# Nanobody variants against a TNase-like domain-containing protein

The site on this TNase-like domain-containing protein poses a mixed chemical problem. A strand carrying arginine between aliphatic residues runs beside a helix whose alanine, glycine and threonine lie close to both a glutamate and a lysine. A binder has to cover nonpolar surface while accommodating charges of either sign. The structures and outcomes described here are all computational predictions, and none has been measured.

Target sequence: MTLNNKLYIFKARVLRVIDGDTLEMRIDLGFHTHTVRKVRLLGVDTPERGQVNYNEAKAFTTGTVLGKDVYVQTYQADAFGRYLADVWYQEGDNEFRLSHELSNRGLVKQGSKWNEEDE

Starting nanobody (VHH) sequence: QLQLVESGGGLVQAGGSMRLSCAASGTGEFGFMGWHRQAPGKQRELVARILDNWTEYDDSVKGRFTISRDNTKNTVYLQMNSLKVEDTAVYYCAATTAKDGDYSVDAKEYWGQGTQVTVSS

Backbone model:
């Protein structure tokens, strides 16, 4: 593991869940310094309002991480001003990547990827 | 004014079953709804909570208790099976509200008055 793979990993607390892949969190930068940022999960695209499983994806993310301490690795801001990020949480002795758990449960957008070809 | 009203408590023998109900009155969008309990001399602890189809249970009740919600009636239920003396407590219904359609840690939390569940040996 190189030092570059360890950069920009912070402890954070999830303050608000906007939808299945979009969170607002208080990020601990160290030195008694915090920032509140919206993050967008990298590598997953959860359903939009009105689409299949929208409420289910939002409920899963909310129940899993809202109000909890997590680890966030941040990247560049996206076109909407949200920071792309990976988020990890613990259950028991295990660590889980939130994007993987959403994807594994099929809580991803179905329409745009599958609407013209066989899905 | 938002109010939560519990019902269904009482006395039951160990190994028995009981169902608690909590109806929300008033207007509002709810986030989590659920149940907490407080035994004498102990702190109030989470028993179970539900948001849409997502549920969470305390380890001590997994497999014995089932939470469910009827959104058309704004009512949450706790089915308690295989009851133990250790389950004796005051059970409180709790709910949080959604904030501008989002779920947030600063959402207001509402509590019922509590219902006594007593499990005798």
């Amino acid at each position: 593991m190189t030092l570059n793979n360890k950069l920009y990993i912070f402890k954070a607390r999830v303050l608000r869940v906007i939808d299945g892949d979009t969170l607002e969190m208080r990020i601990d930068l160290g030195f008694h310094t915090h920032t509140v940022r919206k993050v967008r999960l990298l590598g997953v695209d959860t359903p939009e309002r009105g689409q299949v499983n929208y409420n289910e994806a939002k409920a899963f993310t909310t129940g899993t991480v809202l109000g909890k301490d997590v680890y966030v690795q941040t990247y560049q801001a996206d076109a909407f001003g949200r920071y792309l990020a990976d988020v990890w949480y613990q259950e028991g002795d295990n660590e889980f990547r939130l994007s993987h758990e959403l994807s594994n449960r099929g809580l991803v957008k179905q329409g745009s990827k599958w609407n013209e070809e066989d899905e | 004014q938002l109010q939560l009203v519990e019902s269904g408590g009482g006395l039951v023998q160990a190994g028995g079953s009981m169902r608690l109900s909590c109806a929300a009155s008033g207007t509002g969008e709810f986030g989590f709804m659920g149940w907490h309990r407080q035994a004498p001399g102990k702190q109030r602890e989470l028993v179970a909570r539900i948001l849409d189809n997502w549920t969470e249970y305390d380890d001590s009740v997994k497999g014995r208790f089932t939470i469910s919600r009827d959104n058309t009636k704004n009512t949450v239920y706790l089915q308690m099976n295989s009851l133990k003396v250790e389950d004796t407590a005051v059970y409180y219904c709790a709910a949080t509200t959604a904030k501008d359609g989002d779920y947030s840690v600063d959402a207001k939390e509402y509590w019922g008055q509590g219902t006594q569940v007593t499990v005798s040996s």

Residues are numbered sequentially along each chain, without an antibody numbering scheme. In the starting design, CDR1 and CDR2 face the target helix around Ala59, while CDR3 runs along the target strand from Leu15 to Ile18. Every change is made to the binder, and each variant is built on and compared with the current lead, the best design up to that point.

## Leu51→Lys + Asp102→Asn

Leu51 in CDR2 rests on target Ala59 and Thr62. Asp102 in CDR3 forms salt bridges with target Arg16 and Lys58 and touches Ile18. With both replaced, predicted binding is much weaker, and no reliable pose emerges. Placing a charge in a largely nonpolar contact and neutralizing the acid could each be responsible.

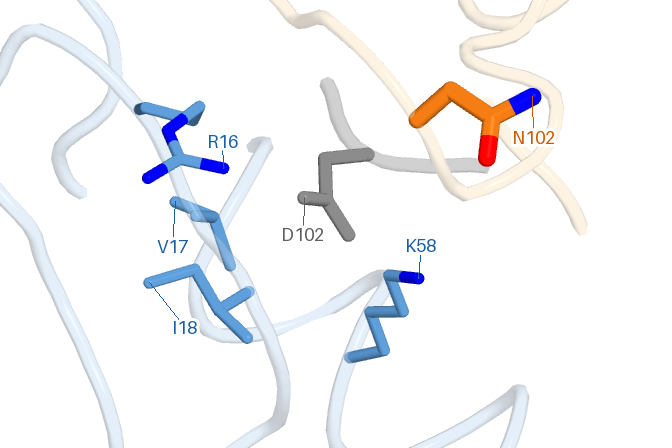
Asp102→Asn is overlaid on the earlier pose, with the old side chain gray, the new one orange, and target Arg16, Val17, Ile18 and Lys58 blue. Only one of the repeated predictions is pictured each time, with dashes for its possible hydrogen bonds; only those that persist from model to model count as bonds in the text.

## Trp54→Leu + Ser104→Phe

Trp54 covers Ala59, Phe60 and Gly63 of the target helix, while Ser104 hydrogen-bonds to the backbone of target Leu15 and touches Arg16. The pair is predicted to be strongly deleterious. The binder cannot be placed with confidence. Leucine may be too small to replace the indole, and phenylalanine lacks serine's hydroxyl, but these effects cannot be separated.

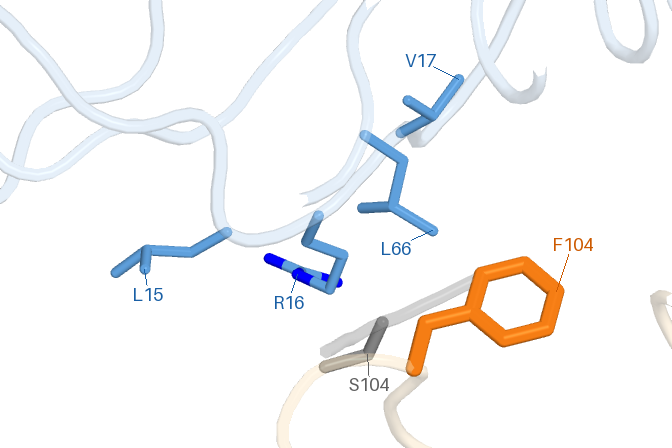
Ser104→Phe is laid onto the earlier pose beside target Leu15, Arg16, Val17 and Leu66.

## Phe32→Met + Asp102→Tyr

Phe32 in CDR1 lies against target Thr62 and Gly63, and Asp102 pairs with target Arg16 and Lys58. This variant is expected to be a much weaker binder. Its position on the target is uncertain, so the loss of the CDR1 ring and the loss of the CDR3 charge both remain possible causes.

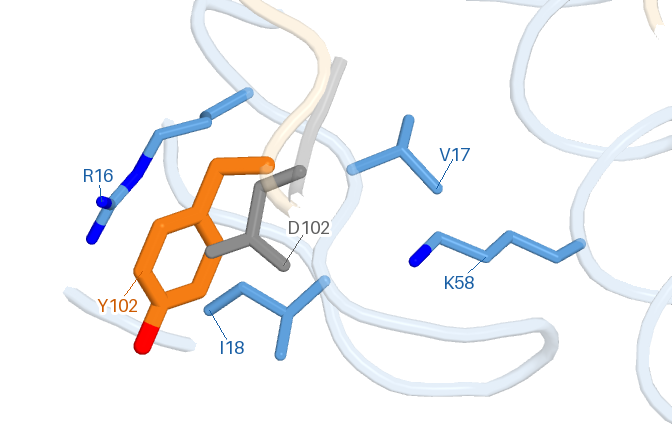
Asp102→Tyr is shown with target Arg16, Val17, Ile18 and Lys58.

## Asp52→Tyr

Asp52 in CDR2 touches target Asn55 and holds its carboxylate near that of target Glu56. Predicted binding is stronger with tyrosine, and this variant becomes the current lead. Tyr52 keeps the Asn55 contact and also reaches target Ala59. The gain probably combines relief from charge repulsion with better coverage of the helix, where alanine's small side chain leaves room for a ring.

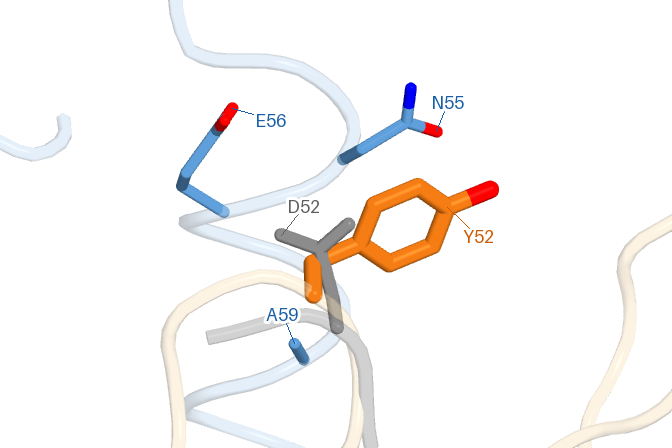
Asp52→Tyr appears beside target Asn55, Glu56 and Ala59.

## Asn53→Asp + Val105→Pro

Asn53 touches target Glu56. Val105 makes a backbone hydrogen bond with target Leu15 and nestles against Leu15 and Leu66. Together the changes make predicted binding much weaker.

Asp53 puts a like charge beside Glu56. Pro105 contacts target Leu66 and Gly67 but, having no amide hydrogen, cannot donate a backbone hydrogen bond, and the link to Leu15 is gone. Binder Tyr103 also loses its backbone bond to target Val17 and its contact with Lys58, and binder Ser104 leaves target Arg16. This suggests that CDR3 loosens from the strand, although the new repulsion may contribute.

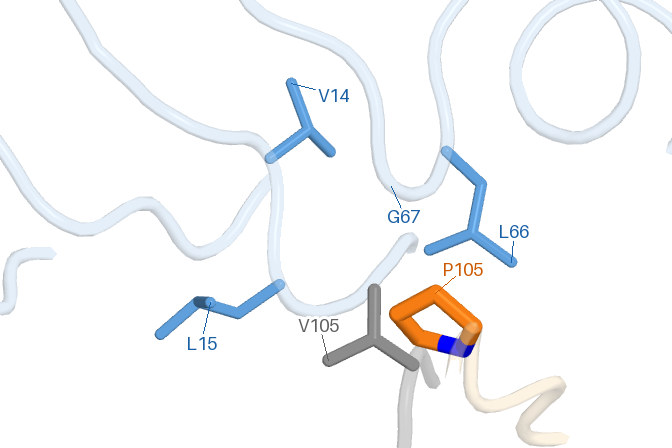
Val105→Pro is shown with target Val14, Leu15, Leu66 and Gly67.

## Ser104→Tyr

In the current lead, Ser104 sits against target Arg16. Tyrosine here is predicted to be beneficial and is carried forward alongside Tyr52. Tyr104 both leans on Arg16 and hydrogen-bonds to it, while binder Val105 gains a contact with target Gly67. A ring with a polar tip plausibly suits arginine's long chain and flat guanidinium group better than a short serine does.

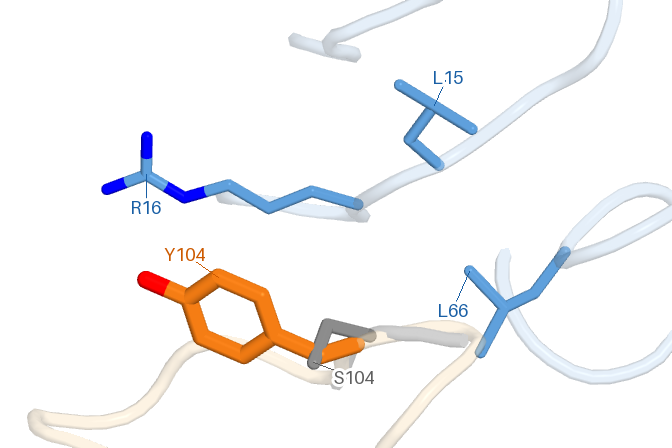
Ser104→Tyr is drawn with target Leu15, Arg16 and Leu66.

## Gly28→Leu + Asn53→Ser

Gly28 in CDR1 has no consistent contact with the target, and Asn53 touches target Glu56. The combination is predicted to be neutral and is not kept. Leu28 finds no stable partner, and Ser53 only grazes Glu56. Binder Asp102 regains a salt bridge to target Lys58 that the current lead lacks, while binder Val105 loses target Leu66, shifts that may offset each other.

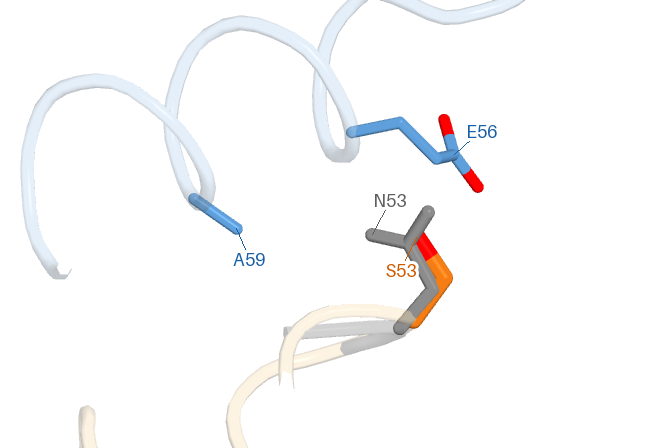
Asn53→Ser is shown near target Glu56 and Ala59.

## Phe32→Trp + Tyr52→Glu

Phe32 now rests on target Gly63, and Tyr52 on target Asn55 and Ala59. Replacing both gives much weaker predicted binding. The new side chains touch the same residues, so the contacts do not explain the drop. An acid returning to the neighborhood of target Glu56 is one candidate, and the bulk of tryptophan is another.

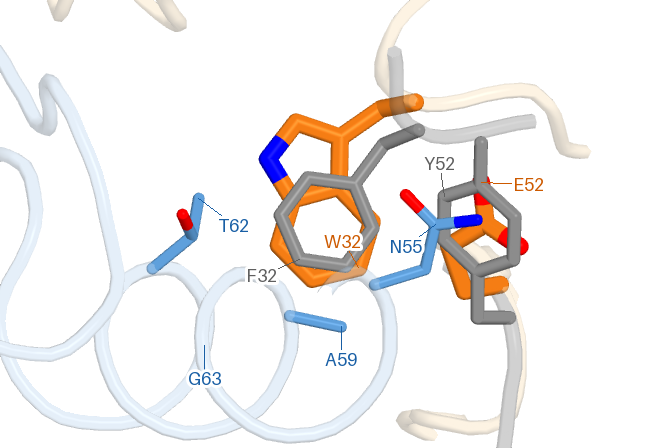
Phe32→Trp + Tyr52→Glu is shown against target Asn55, Ala59, Thr62 and Gly63.

## Asp102→Leu

Asp102 in the current lead forms a salt bridge with target Arg16 and lies against Arg16 and Ile18. Leucine is predicted to be strongly deleterious. It still touches both residues, but the salt bridge disappears and binder Val105 loses target Leu66. Because leucine is roughly the shape of aspartate, the result points to charge as the important property here.

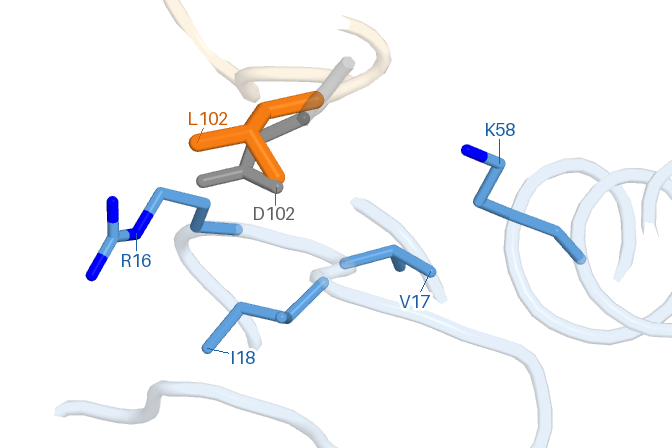
Asp102→Leu appears with target Arg16, Val17, Ile18 and Lys58.

## Tyr52→Leu

Tyr52 covers target Asn55 and Ala59. The leucine variant is expected to be a weaker binder. Leu52 keeps those contacts and adds target Glu56, so touching more residues is not enough. A flat ring with a hydroxyl may fit this partly polar stretch of helix better than a branched hydrocarbon.

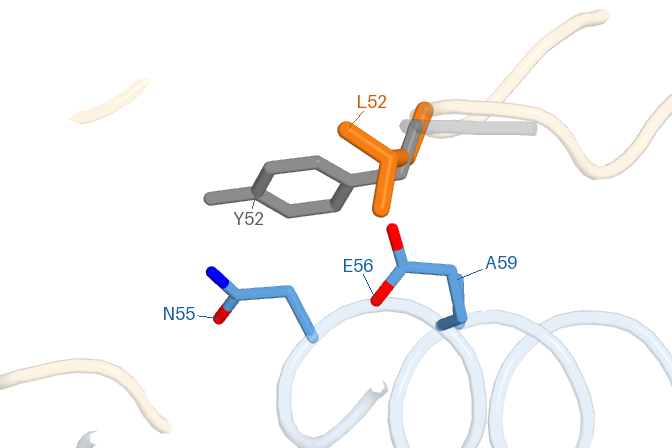
Tyr52→Leu is drawn beside target Asn55, Glu56 and Ala59.

## Val105→Asn

Val105 bonds to the backbone of target Leu15 and fits against Leu15, Leu66 and Gly67. With asparagine, predicted binding is much weaker. The binder shifts, and Asn105 holds no lasting contact. Asparagine could in principle make the same backbone bond, which suggests that valine's nonpolar packing is what keeps this segment in place.

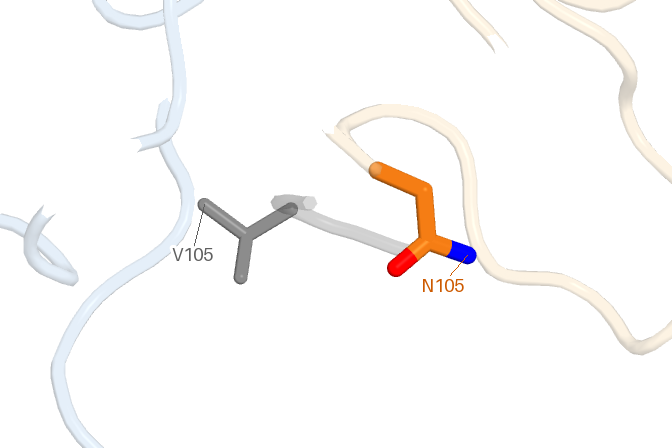
Val105→Asn is shown with the old binder laid onto the new pose and no target residue close enough to draw.

## Tyr103→Arg

Tyr103 pairs its backbone with target Val17 and lies against Lys58 and Thr62, linking the target's strand and helix. Arginine is predicted to be highly deleterious. No dependable model of the complex results. A likely reason is that the change removes the ring's packing and brings positive charge toward Lys58.

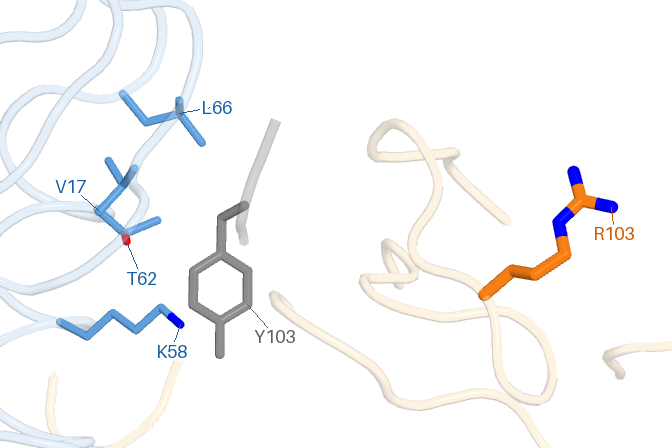
Tyr103→Arg is overlaid on the earlier pose with target Val17, Lys58, Thr62 and Leu66.

## Asp102→Gly

This change removes the side chain that pairs with target Arg16 and touches Ile18. A much weaker binder is expected. Gly102 only brushes target Arg16, Val17 and Lys58. As with leucine, the missing carboxylate is the probable cause, here perhaps compounded by lost packing and a more flexible loop.

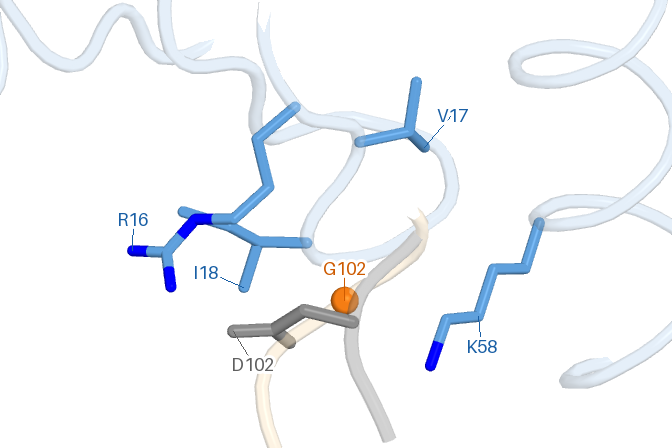
Asp102→Gly is shown with target Arg16, Val17, Ile18 and Lys58.

## Tyr103→Asp + Tyr104→Asp

Tyr103 engages target Val17, Lys58 and Thr62, while Tyr104 lies on and hydrogen-bonds to target Arg16. Predicted binding is far weaker with the aspartates, and the pose is unresolved. Although the nearby target residues are basic, short acids apparently cannot stand in for both rings. Placed directly after binder Asp102, they may also create repulsion within the loop.

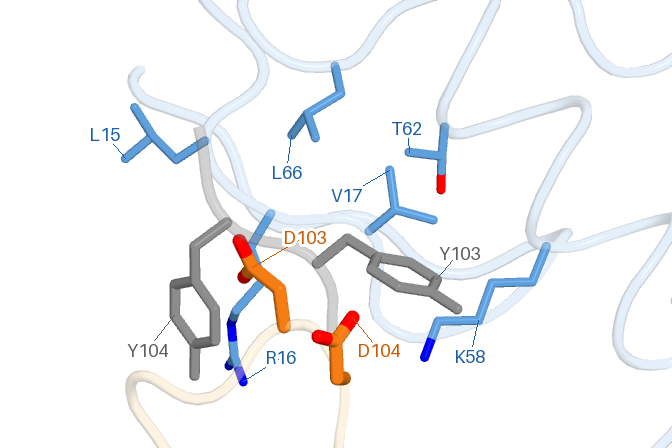
Tyr103→Asp + Tyr104→Asp is drawn with target Leu15, Arg16, Val17, Lys58, Thr62 and Leu66.

## Asn53→Gly

Asn53 rests against target Glu56. Removing its side chain leaves predicted binding about the same, and the current lead stays. Gly53 makes no persistent contact, which suggests that the asparagine contributes little despite lying at the interface.

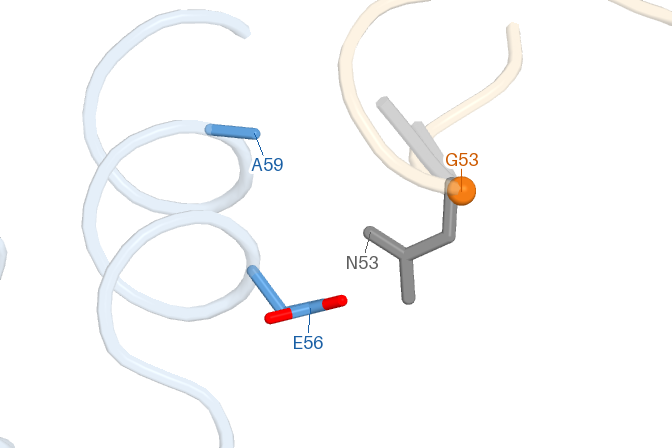
Asn53→Gly appears near target Glu56 and Ala59.

## Asn53→Arg + Asp102→Pro

Asn53 borders target Glu56, and Asp102 supplies the salt bridge to target Arg16. These changes are predicted to be strongly deleterious, and they yield no trustworthy pose. The other variants at position 102 make the lost acid the likelier cause, possibly with backbone strain from proline, but Arg53 is not tested alone.

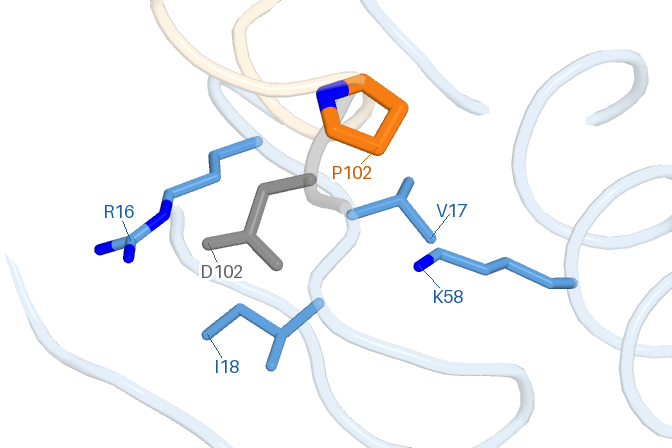
Asp102→Pro is laid onto the earlier pose beside target Arg16, Val17, Ile18 and Lys58.

## Leu51→Asn

Leu51 sits on target Ala59 and Thr62. Asparagine makes predicted binding weaker. Asn51 retains only Ala59, and the neighboring binder Tyr52 leaves Ala59 to touch target Glu56 and hydrogen-bond to target Asn55. The new polar bond seemingly does not repay the lost nonpolar coverage of the helix.

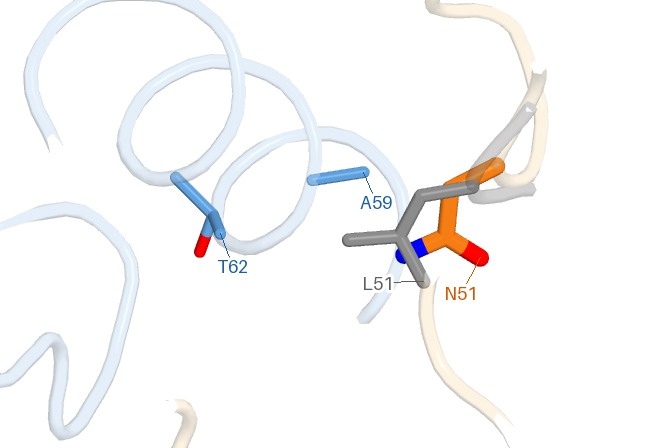
Leu51→Asn is shown against target Ala59 and Thr62.

## Phe30→Ile + Asp102→Glu

Phe30 in CDR1 has no regular target contact, whereas Asp102 pairs with target Arg16 and touches Ile18. This variant is expected to be a stronger binder and becomes the current lead with both changes.

Glu102 keeps the salt bridge and the Ile18 contact, Ile30 has no steady partner either, and binder Phe32 loses target Gly63. The longer acid may meet Arg16 at a better angle, but the contacts show no clear gain, and an indirect effect of Ile30 on CDR1 cannot be excluded.

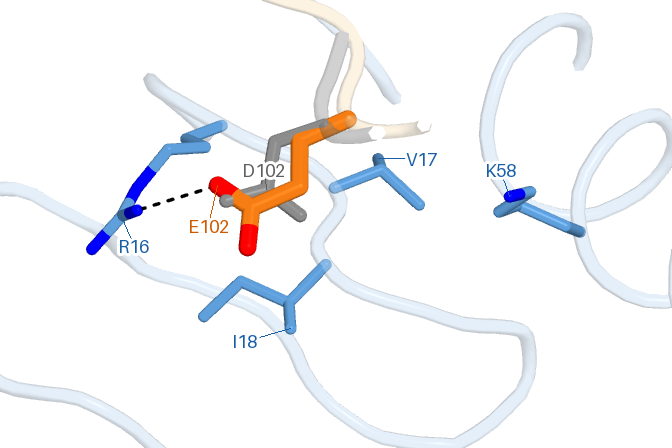
Asp102→Glu is drawn with target Arg16, Val17, Ile18 and Lys58.

## Tyr52→Arg + Glu102→Tyr

Tyr52 lies on target Asn55 and Ala59, and Glu102 engages target Arg16 and Ile18. Predicted binding is much weaker after the two replacements. Both new side chains keep those neighbors, and binder Phe32 regains target Gly63, but the salt bridge is lost. That fits a need for an acid at position 102, though losing the ring at 52 may add to the cost.

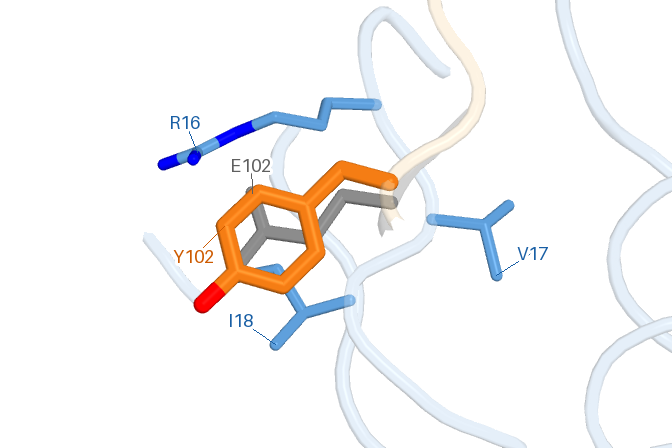
Glu102→Tyr appears beside target Arg16, Val17 and Ile18.

## Phe30→Ile + Asp52→Tyr + Asp102→Glu + Ser104→Tyr

The best design overall carries these four changes. Its predicted binding is much stronger than that of the starting design, and its interface is modelled with confidence.

Final sequence: QLQLVESGGGLVQAGGSMRLSCAASGTGEIGFMGWHRQAPGKQRELVARILYNWTEYDDSVKGRFTISRDNTKNTVYLQMNSLKVEDTAVYYCAATTAKDGEYYVDAKEYWGQGTQVTVSS

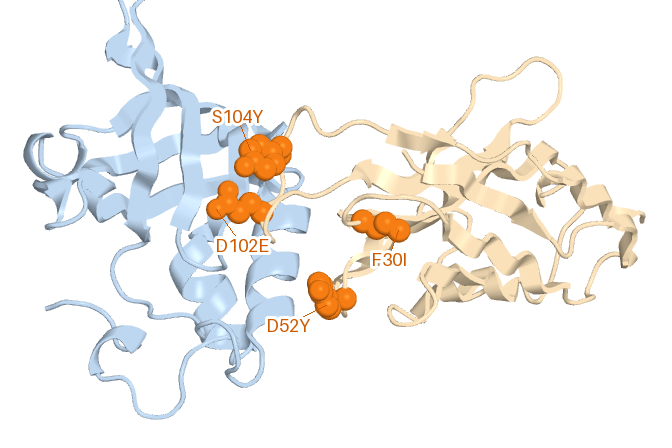
The whole final complex is shown with the target pale blue, the binder pale orange, and the side chains that differ from the start as orange spheres.

Along the target strand, the predictions favor a CDR3 that pairs backbone to backbone, through binder Tyr103 with target Val17 and binder Val105 with target Leu15. Binder position 102 calls for an acid to meet target Arg16, and 105 for a nonpolar side chain with a free backbone amide beside target Leu15 and Leu66. Tyrosine is favored at 103, against target Lys58 and Thr62, and at 104, where the final model retains packing on Arg16 without the hydrogen bond.

Over the target helix, the predictions favor nonpolar and aromatic coverage around Ala59, with leucine at binder position 51 and tyrosine at 52. Binder Trp54 and Phe32 complete that surface and are reasonable to keep, although neither is changed alone. Position 53 tolerates small neutral residues.

The predictions argue against removing the acid at binder position 102, placing an acid at 52 near target Glu56, putting polar residues at 51 or 105, or exchanging the ring at 103 for a charge. Proline in the strand-facing part of CDR3 also looks unfavorable, though it appears only alongside other changes.